# Refining a nanobody against a Mesorhizobium extensin-like protein

The starting design is a 113-residue nanobody directed at an extensin-like C-terminal domain-containing protein from an unclassified Mesorhizobium. All structures and binding changes described here are computed, and none is measured.

Target sequence: MACRSRLRARGVEFTEHAPVSDPTGCSVPHPLTVRSLGPGVELSPAAVLNCATAEAAAKLTAEVIAPAAKSILGSELVAIGNSSAYVCRPRNGTTKLSEHAFGNALDIGSFSLADGRSIAVTATSAPKDADFLARVRMTACGPFKTVLGPGTDADHAQHFHLDLAHRRSGATYCR

Starting nanobody: EVQLVESGGGVVQPGGSLRLSCVASRIRVSLKIMAWYRQTPGNQRDWLATILRTGKLFYADSVKGRFTVSRDNAKNTVYLQMNSLRPEDTALYYCRDILGNYWGQGTLVTVSS

Co-folded model of the target and the binder:
Amino acid sequence: MACRSRLRARGVEFTEHAPVSDPTGCSVPHPLTVRSLGPGVELSPAAVLNCATAEAAAKLTAEVIAPAAKSILGSELVAIGNSSAYVCRPRNGTTKLSEHAFGNALDIGSFSLADGRSIAVTATSAPKDADFLARVRMTACGPFKTVLGPGTDADHAQHFHLDLAHRRSGATYCR
Amino acid sequence: EVQLVESGGGVVQPGGSLRLSCVASRIRVSLKIMAWYRQTPGNQRDWLATILRTGKLFYADSVKGRFTVSRDNAKNTVYLQMNSLRPEDTALYYCRDILGNYWGQGTLVTVSS
């Protein structure tokens, strides 16, 4: 309840849905379909997330991503490319569910600017694009507890993976 | 299949005005980030303006104050109002659904005396 109110105050656009669950253990008790992470910033396609993850993503967008797009790239951020959000599956062929199975993860594949540019998440980018991507990745660590991306492994070569996995003492895992 | 059809191009004297239309099918312009571009021979397409789903507008410095984007959701149409036209505005004008990466065929604007 309080989280949804904070999302609305930030200008996040979302709809609330009935609980999502699966016999394998996937569960999002209060799922949101998120279409926007703040005024004028679409999340495309819309993402199914729990409220805490939506809030962390919206805060990162307002405080880091949007200002960095303006200052580093010279144009306004207008969309964030959702490569994955809620997905009910185990990781790496194990029985352990990924944070995506709890609506607790967002994979970002690209950033779209008002002037029509699309900045793909990749290891090899033009210098200003690389500076922007590095800024986003570095500052996502802390607000998100897991941050993975290009260079972590082959599975993350074309997106940032952000999640709120709980670890002892609030530790982060950022590569 | 998504189609964007531009119209309203033509020949106009310097200082004149034109309004271009972009009629969409298979998408709703009210739900999309739509943009206008132009292209002169031998050059890449230049971005001119963007309208967000929310109605927020962005303009390239070269056209700010002279060009205005609007849309009519009932007609599923995006407009480009071009005022104070100059010979350097002579170009083929395109609309685009930015995130879907759909382009129209273009409409020619010629500004000459």
């Amino acid at each position: 309840m309080a989280c949804r109110s904070r999302l609305r105050a930030r200008g996040v656009e979302f709809t609330e849905h009935a609980p999502v669950s699966d016999p394998t253990g996937c569960s999002v008790p209060h799922p949101l379909t998120v279409r926007s992470l703040g005024p004028g910033v679409e999340l495309s396609p819309a993402a199914v997330l729990n409220c805490a993850t939506a809030e962390a993503a919206a805060k990162l967008t307002a405080e880091v991503i949007a200002p960095a797009a303006k200052s580093i790239l010279g144009s306004e951020l207008v969309a964030i490319g959702n490569s994955s959000a809620y997905v009910c599956r185990p990781r790496n062929g194990t029985t352990k569910l990924s944070e995506h199975a709890f609506g607790n993860a967002l994979d970002i594949g690209s950033f779209s600017l008002a002037d029509g540019r699309s900045i793909a998440v990749t290891a090899t980018s033009a210098p200003k694009d690389a500076d922007f991507l590095a800024r986003v990745r570095m500052t996502a660590c802390g607000p998100f507890k897991t941050v993975l991306g290009p260079g972590t492994d082959a599975d993350h070569a074309q997106h940032f993976h952000l999640d709120l996995a709980h670890r002892r003492s609030g530790a982060t895992y950022c590569r | 299949e998504v189609q964007l059809v531009e119209s309203g191009g033509g020949v106009v004297q310097p200082g004149g005005s034109l309004r271009l239309s972009c009629v969409a099918s298979r998408i709703r312009v009210s739900l999309k980030i739509m943009a206008w571009y132009r292209q002169t021979p031998g050059n890449q397409r230049d971005w001119l303006a963007t309208i967000l789903r929310t109605g927020k507008l962005f303009y390239a410095d070269s056209v700010k104050g002279r060009f205005t984007v609007s849309r009519d959701n009932a007609k599923n149409t995006v407009y480009l109002q071009m005022n104070s036209l100059r010979p350097e505005d002579t170009a083929l004008y395109y609309c685009r659904d930015i995130l879907g990466n759909y382009w129209g065929q273009g409409t020619l604007v010629t500004v000459s005396s």

Residues are numbered sequentially along each chain, without an antibody numbering scheme.

The nanobody sits across a patch of target strands and loops. In CDR1, I33 packs against target E42 and V78. In CDR2, L52 rests on target G40 and V78, R53 forms salt bridges with target E13 and E42, and F58 covers target E76, V78 and A114.

Nanobody T50 and framework W47 hydrogen-bond to the backbone of target A114, and W47 also lies against A114 and D115. In CDR3, R96 bonds to the backbone of target G116, I98 leans on that glycine, and L99 meets target A79.

Each variant is built from the reference, meaning the best design so far, and compared with it. Its changes are kept only if it becomes the new reference.

## F58L+L99R

With F58L+L99R, predicted binding suffers greatly. L58 keeps target E76 but lets go of V78 and A114. R99 still meets target A79 and adds hydrogen bonds to S112 and the S44 backbone, while nanobody framework Y37 bonds to the backbone of target D115. The new bonds may not repay the lost packing, though the two changes cannot be separated.

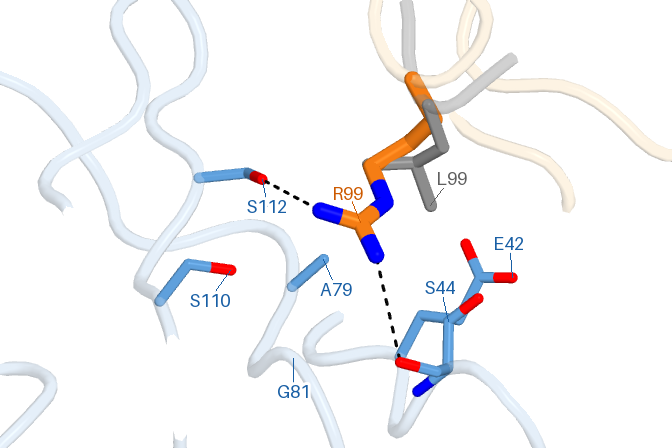
L99R beside target S44, A79 and S112, with the old side chain gray, the new one orange and target residues blue. Only one of the repeated predictions is pictured each time, with dashes for its possible hydrogen bonds; the discussion ignores those that don't recur across predictions.

## T54N

Versus the reference, the T54N variant is the stronger predicted binder. T54 in CDR2 only grazes target E13, and N54 only grazes target G40. Such faint contacts do not explain the gain. This variant becomes the reference.

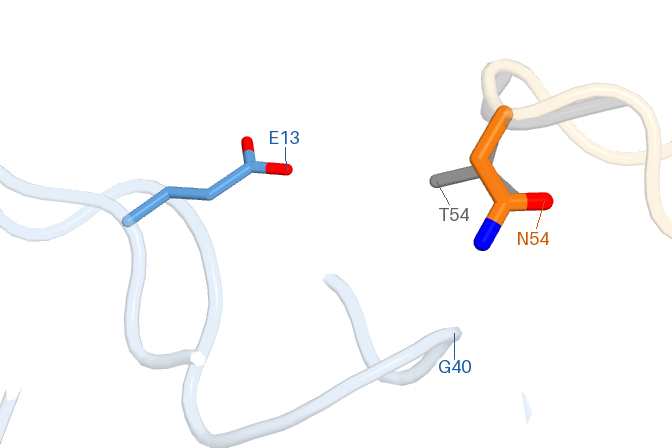
T54N with target E13 and G40.

## K32S

As a result of K32S, computed affinity decreases sharply. Neither side chain at this CDR1 position holds a lasting contact, yet nanobody I98 loses its packing on target G116. The effect appears to be indirect.

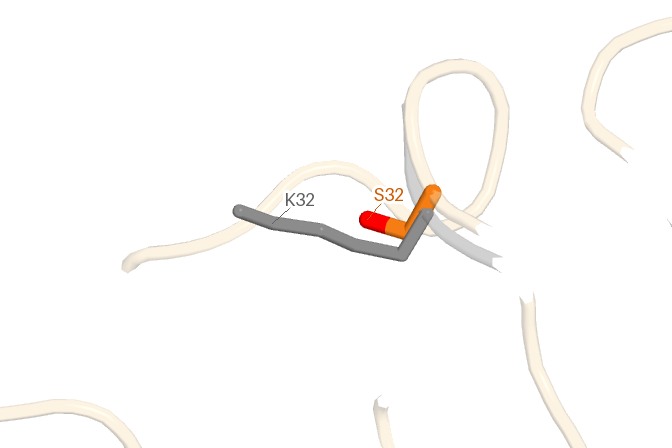
K32S, with no target residue close enough to be drawn.

## L52Y+F58L

The L52Y+F58L variant's modelled affinity is far lower than the reference's. In the reference, L52 packs on target G40 and V78, and F58 on target E76 and A114. The variant has no reliable placement on the target. Tyrosine may be too bulky at 52, but position 58 changes too.

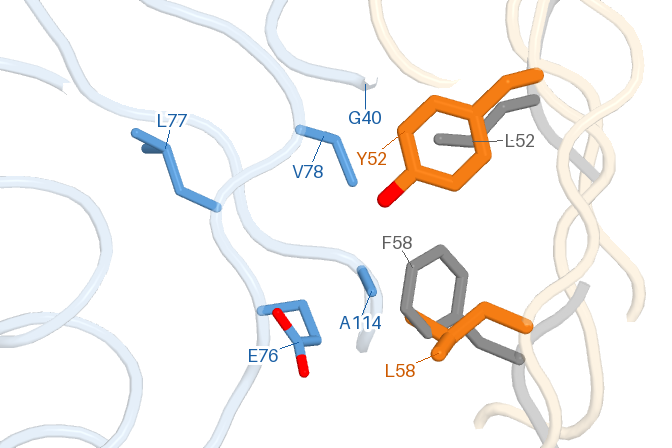
L52Y+F58L with target G40, E76, V78 and A114.

## I33L+L99I

I33L+L99I is expected to make the nanobody much less potent at binding. L33 retains the packing on target E42 and V78, whereas I99 only brushes target A79, S44 and S112. Isoleucine branches nearer the backbone than leucine and may fit A79 poorly, although the change at 33 could also contribute.

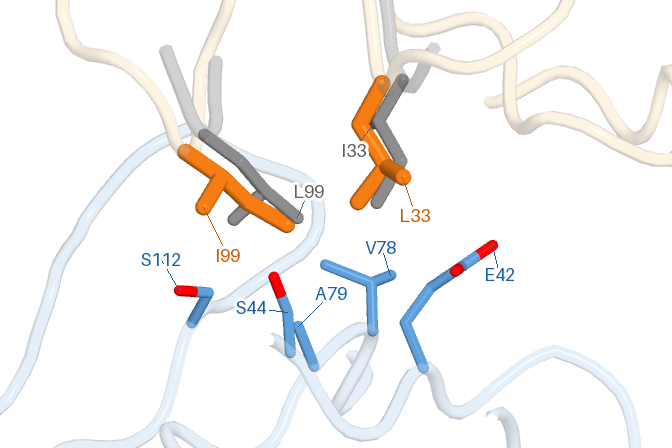
I33L+L99I with target E42, V78 and A79.

## I33W+I98V

For I33W+I98V, predicted binding deteriorates badly. No dependable pose remains to compare with I33 on target E42 and V78, or I98 on target G116. A large indole could crowd the first site, and a shorter valine could fall short of the second.

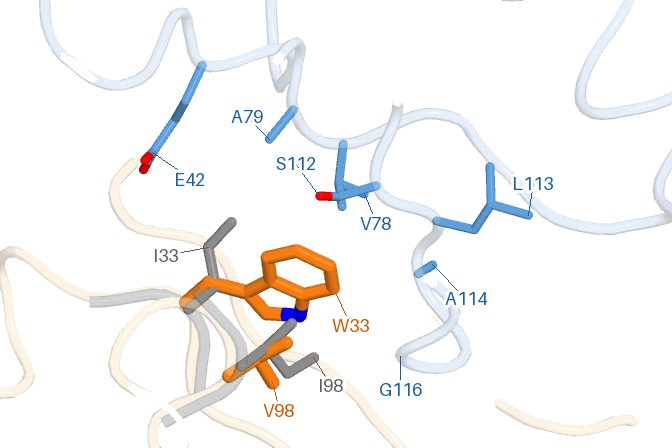
I33W+I98V with target E42, V78 and G116.

## F58M+R96L

Against the reference, F58M+R96L gives a much weaker predicted binder. Its position on the target is uncertain. Leucine cannot supply the arginine side chain's hydrogen bonding toward target G116, and flexible methionine replaces the ring on target E76 and A114. Either could matter.

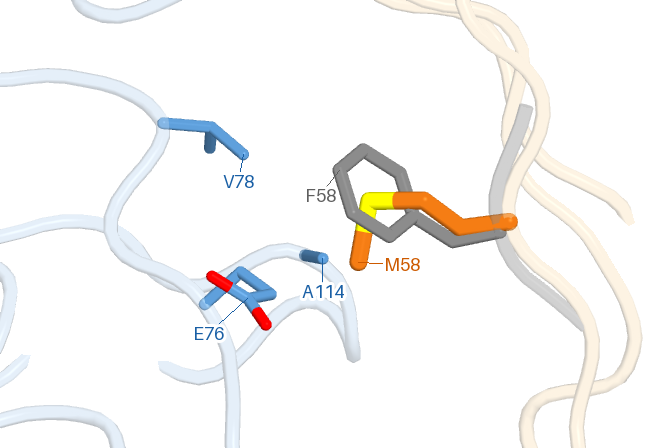
F58M laid onto the earlier design's pose, with target E76, V78 and A114.

## K32S+F58I

With K32S+F58I, computed affinity increases. S32 again makes no stable contact, and I58 packs on target E76 and A114 as F58 does. Nanobody K56 gains a salt bridge with target E76, and Y37 bonds to the backbone of target D115.

Since K32S alone fares badly on the same reference, the comparison points to F58I, at least alongside S32. The more compact isoleucine may give K56 access to E76. Both changes carry forward.

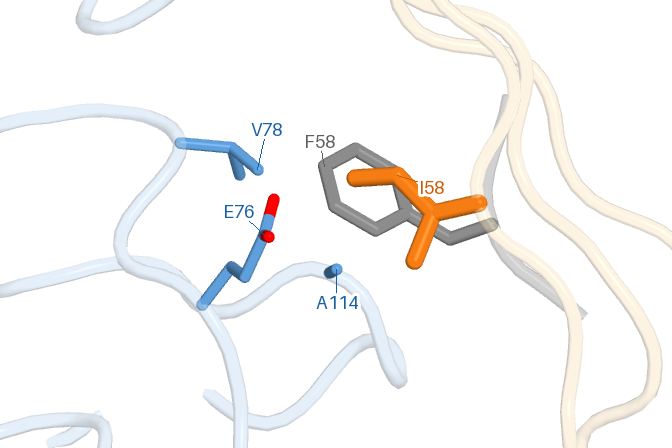
F58I with target E76, V78 and A114.

## R28S+I58F

The modelled affinity of R28S+I58F is far below the reference's. Position 28 in CDR1 has no persistent contact before or after. F58 still meets target E76 and A114, but nanobody K56 loses its salt bridge. This fits the ring hindering that pairing, without ruling out an effect of R28S.

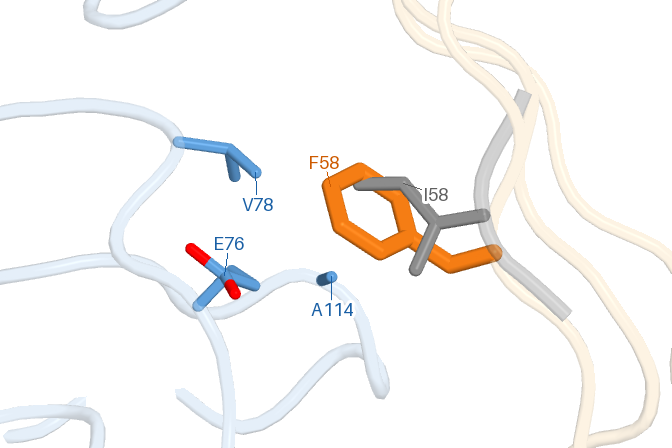
I58F with target E76, V78 and A114.

## T50I

T50I is predicted to render the nanobody a far less potent binder. Isoleucine lacks the hydroxyl that lets threonine bond to the backbone of target A114, and the variant finds no convincing pose. A larger, nonpolar group probably suits this polar spot poorly.

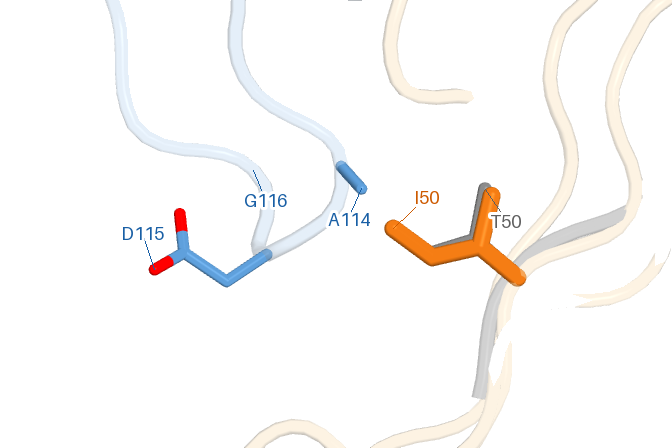
T50I laid onto the earlier design's pose, with target A114, D115 and G116.

## N54T+I58F

Under N54T+I58F, expected binding suffers heavily. T54 loses the light touch of N54 on target G40. F58 adds target V78 to its packing, but nanobody Y37, K56 and I98 lose their holds on target D115, E76 and G116, respectively. Broader contact at one position can accompany a poorer interface overall.

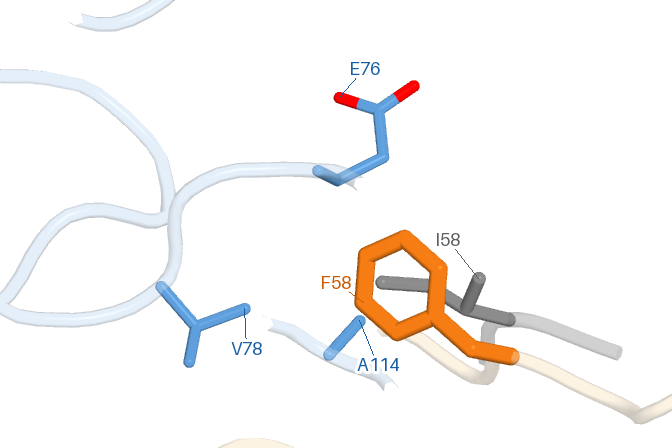
I58F beside target E76, V78 and A114.

## I58L

Compared with the reference, I58L is the weaker predicted binder. Leucine keeps target E76 but loses A114. Because the two side chains are isomers, the result suggests that branching matters here as well as size.

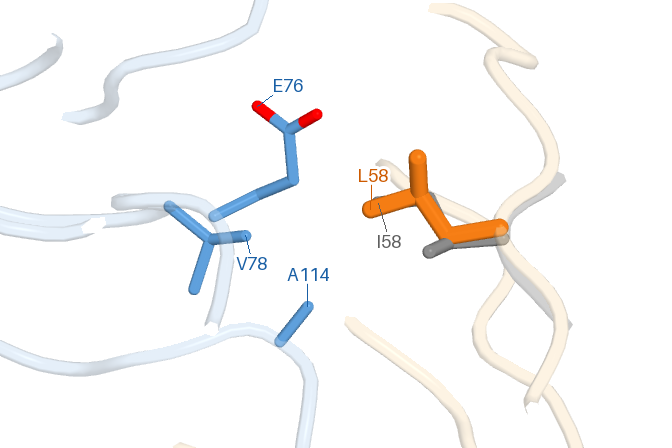
I58L with target E76, V78 and A114.

## R28I+L31E

Following R28I+L31E, computed affinity rises. Position 28 still makes no sustained contact. L31, also in CDR1, has none either, but E31 forms a salt bridge with target R35, and nanobody R53 now packs on R35 too.

The glutamate plausibly offsets repulsion between these neighbouring arginines, though its share of the gain is not isolated. Both changes enter the reference.

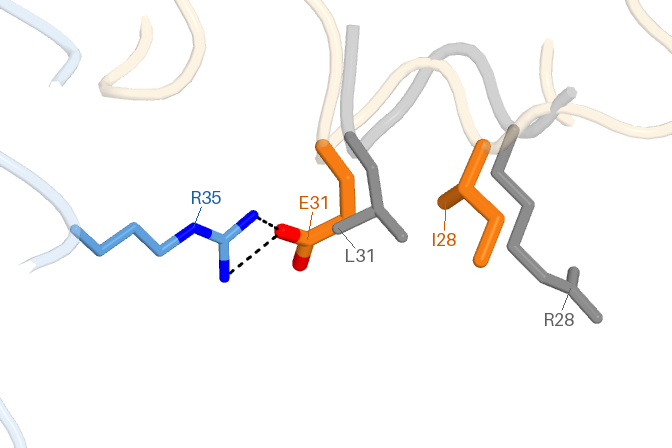
R28I+L31E with target R35.

## L52M+I98V

The L52M+I98V variant has a far lower modelled affinity than the reference. M52 preserves the packing on target G40 and V78. V98 no longer holds target G116, and nanobody Y37 loses its bond to D115. Valine may be too short, but a cost from methionine cannot be excluded.

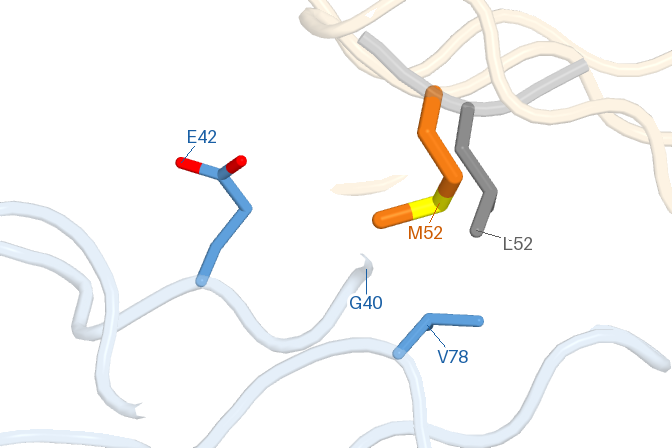
L52M with target G40, E42 and V78.

## R53F+L99Y

R53F+L99Y is expected to leave the nanobody much less potent at binding. No trustworthy pose emerges. Phenylalanine cannot replace the salt bridges from R53 to target E13 and E42, and tyrosine brings extra bulk where L99 meets target A79. Both are plausible causes.

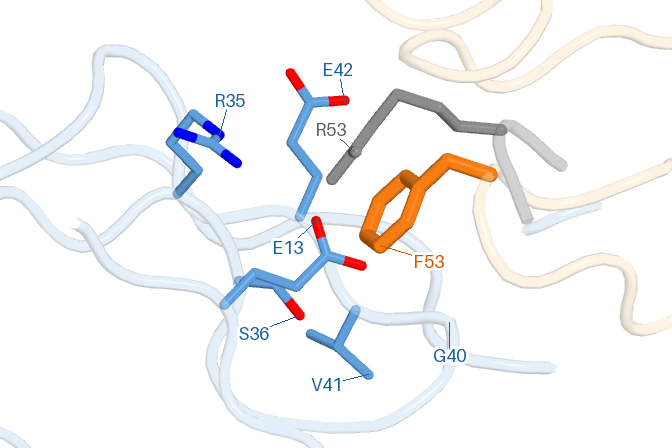
R53F with target E13, R35 and E42.

## T50S

With T50S, predicted binding suffers severely. Serine keeps the hydrogen bond to the backbone of target A114, so the contacts do not explain the drop. Taken with T50I, this suggests that the site needs both threonine's hydroxyl and its small branched shape.

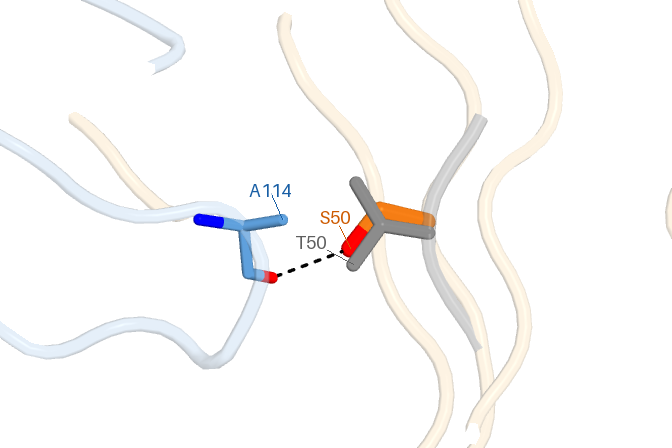
T50S with target A114.

## R53S+N54S

Next to the reference, R53S+N54S is by far the weaker predicted binder. S53 offers a hydrogen bond to target E42 in place of salt bridges to E13 and E42, and nanobody E31 loses its pairing with target R35. S54 skims target E13 instead of P39 and G40. The dismantled charge network is the likeliest cause, even though the like-charge approach to R35 also disappears.

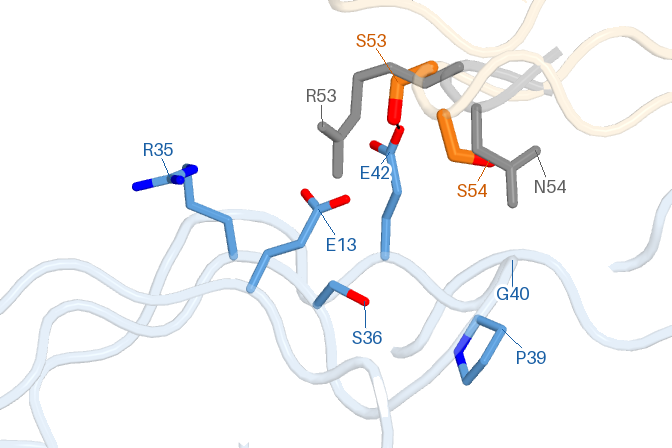
R53S+N54S with target E13, R35, G40 and E42.

## K56D+I98L

As a result of K56D+I98L, computed affinity falls steeply. L98 still packs on target G116, but D56 in CDR2 loses the salt bridge to target E76. Placing a negative charge near that glutamate probably hurts, although I98L is not tested alone.

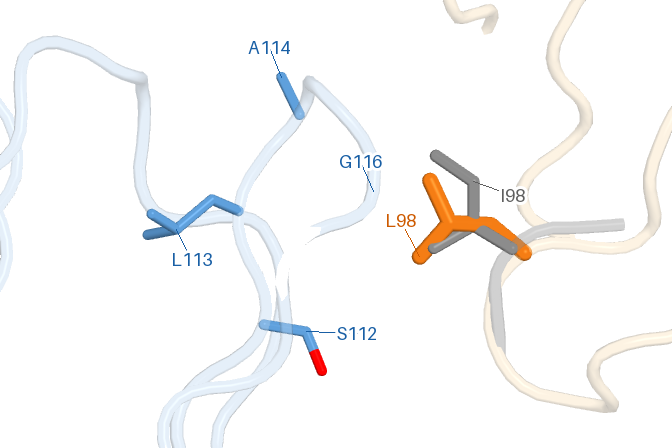
I98L with target S112, A114 and G116.

## The resulting design

The best design overall is the R28I+L31E variant, which carries R28I+L31E+K32S+T54N+F58I relative to the start. It is predicted to bind far better than the starting nanobody, with a confidently modelled interface.

Final nanobody: EVQLVESGGGVVQPGGSLRLSCVASRIIVSESIMAWYRQTPGNQRDWLATILRNGKLIYADSVKGRFTVSRDNAKNTVYLQMNSLRPEDTALYYCRDILGNYWGQGTLVTVSS

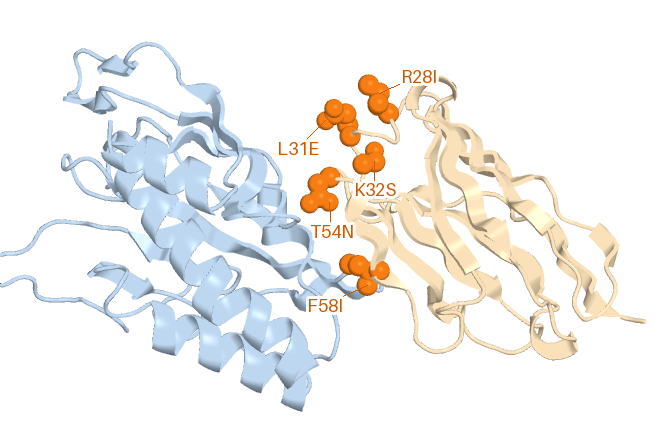
The final complex, with the target pale blue, the nanobody pale orange and side chains that differ from the start as orange spheres.

## What this target wants from a binder

The predictions favor complementary charges on the nanobody: R53 for target E13 and E42, E31 for target R35, and K56 for target E76. They also favor hydrogen bonds to the target's exposed backbone, from W47 and T50 to A114, Y37 to D115, and R96 to G116.

For packing, they favor medium-sized aliphatic side chains: I33 and L52 around target V78, I58 on E76 and A114, I98 on G116, and L99 on A79. Nanobody N54 is preferred to threonine for unclear reasons, while I28 and S32 show no benefit of their own.

The predictions argue against replacing T50 or putting leucine at 58. With less certainty, since these changes come in pairs, they discourage aromatic rings at 33, 52, 53, 58 and 99, shortening I98, and removing the positive charge at 53, 56 or 96.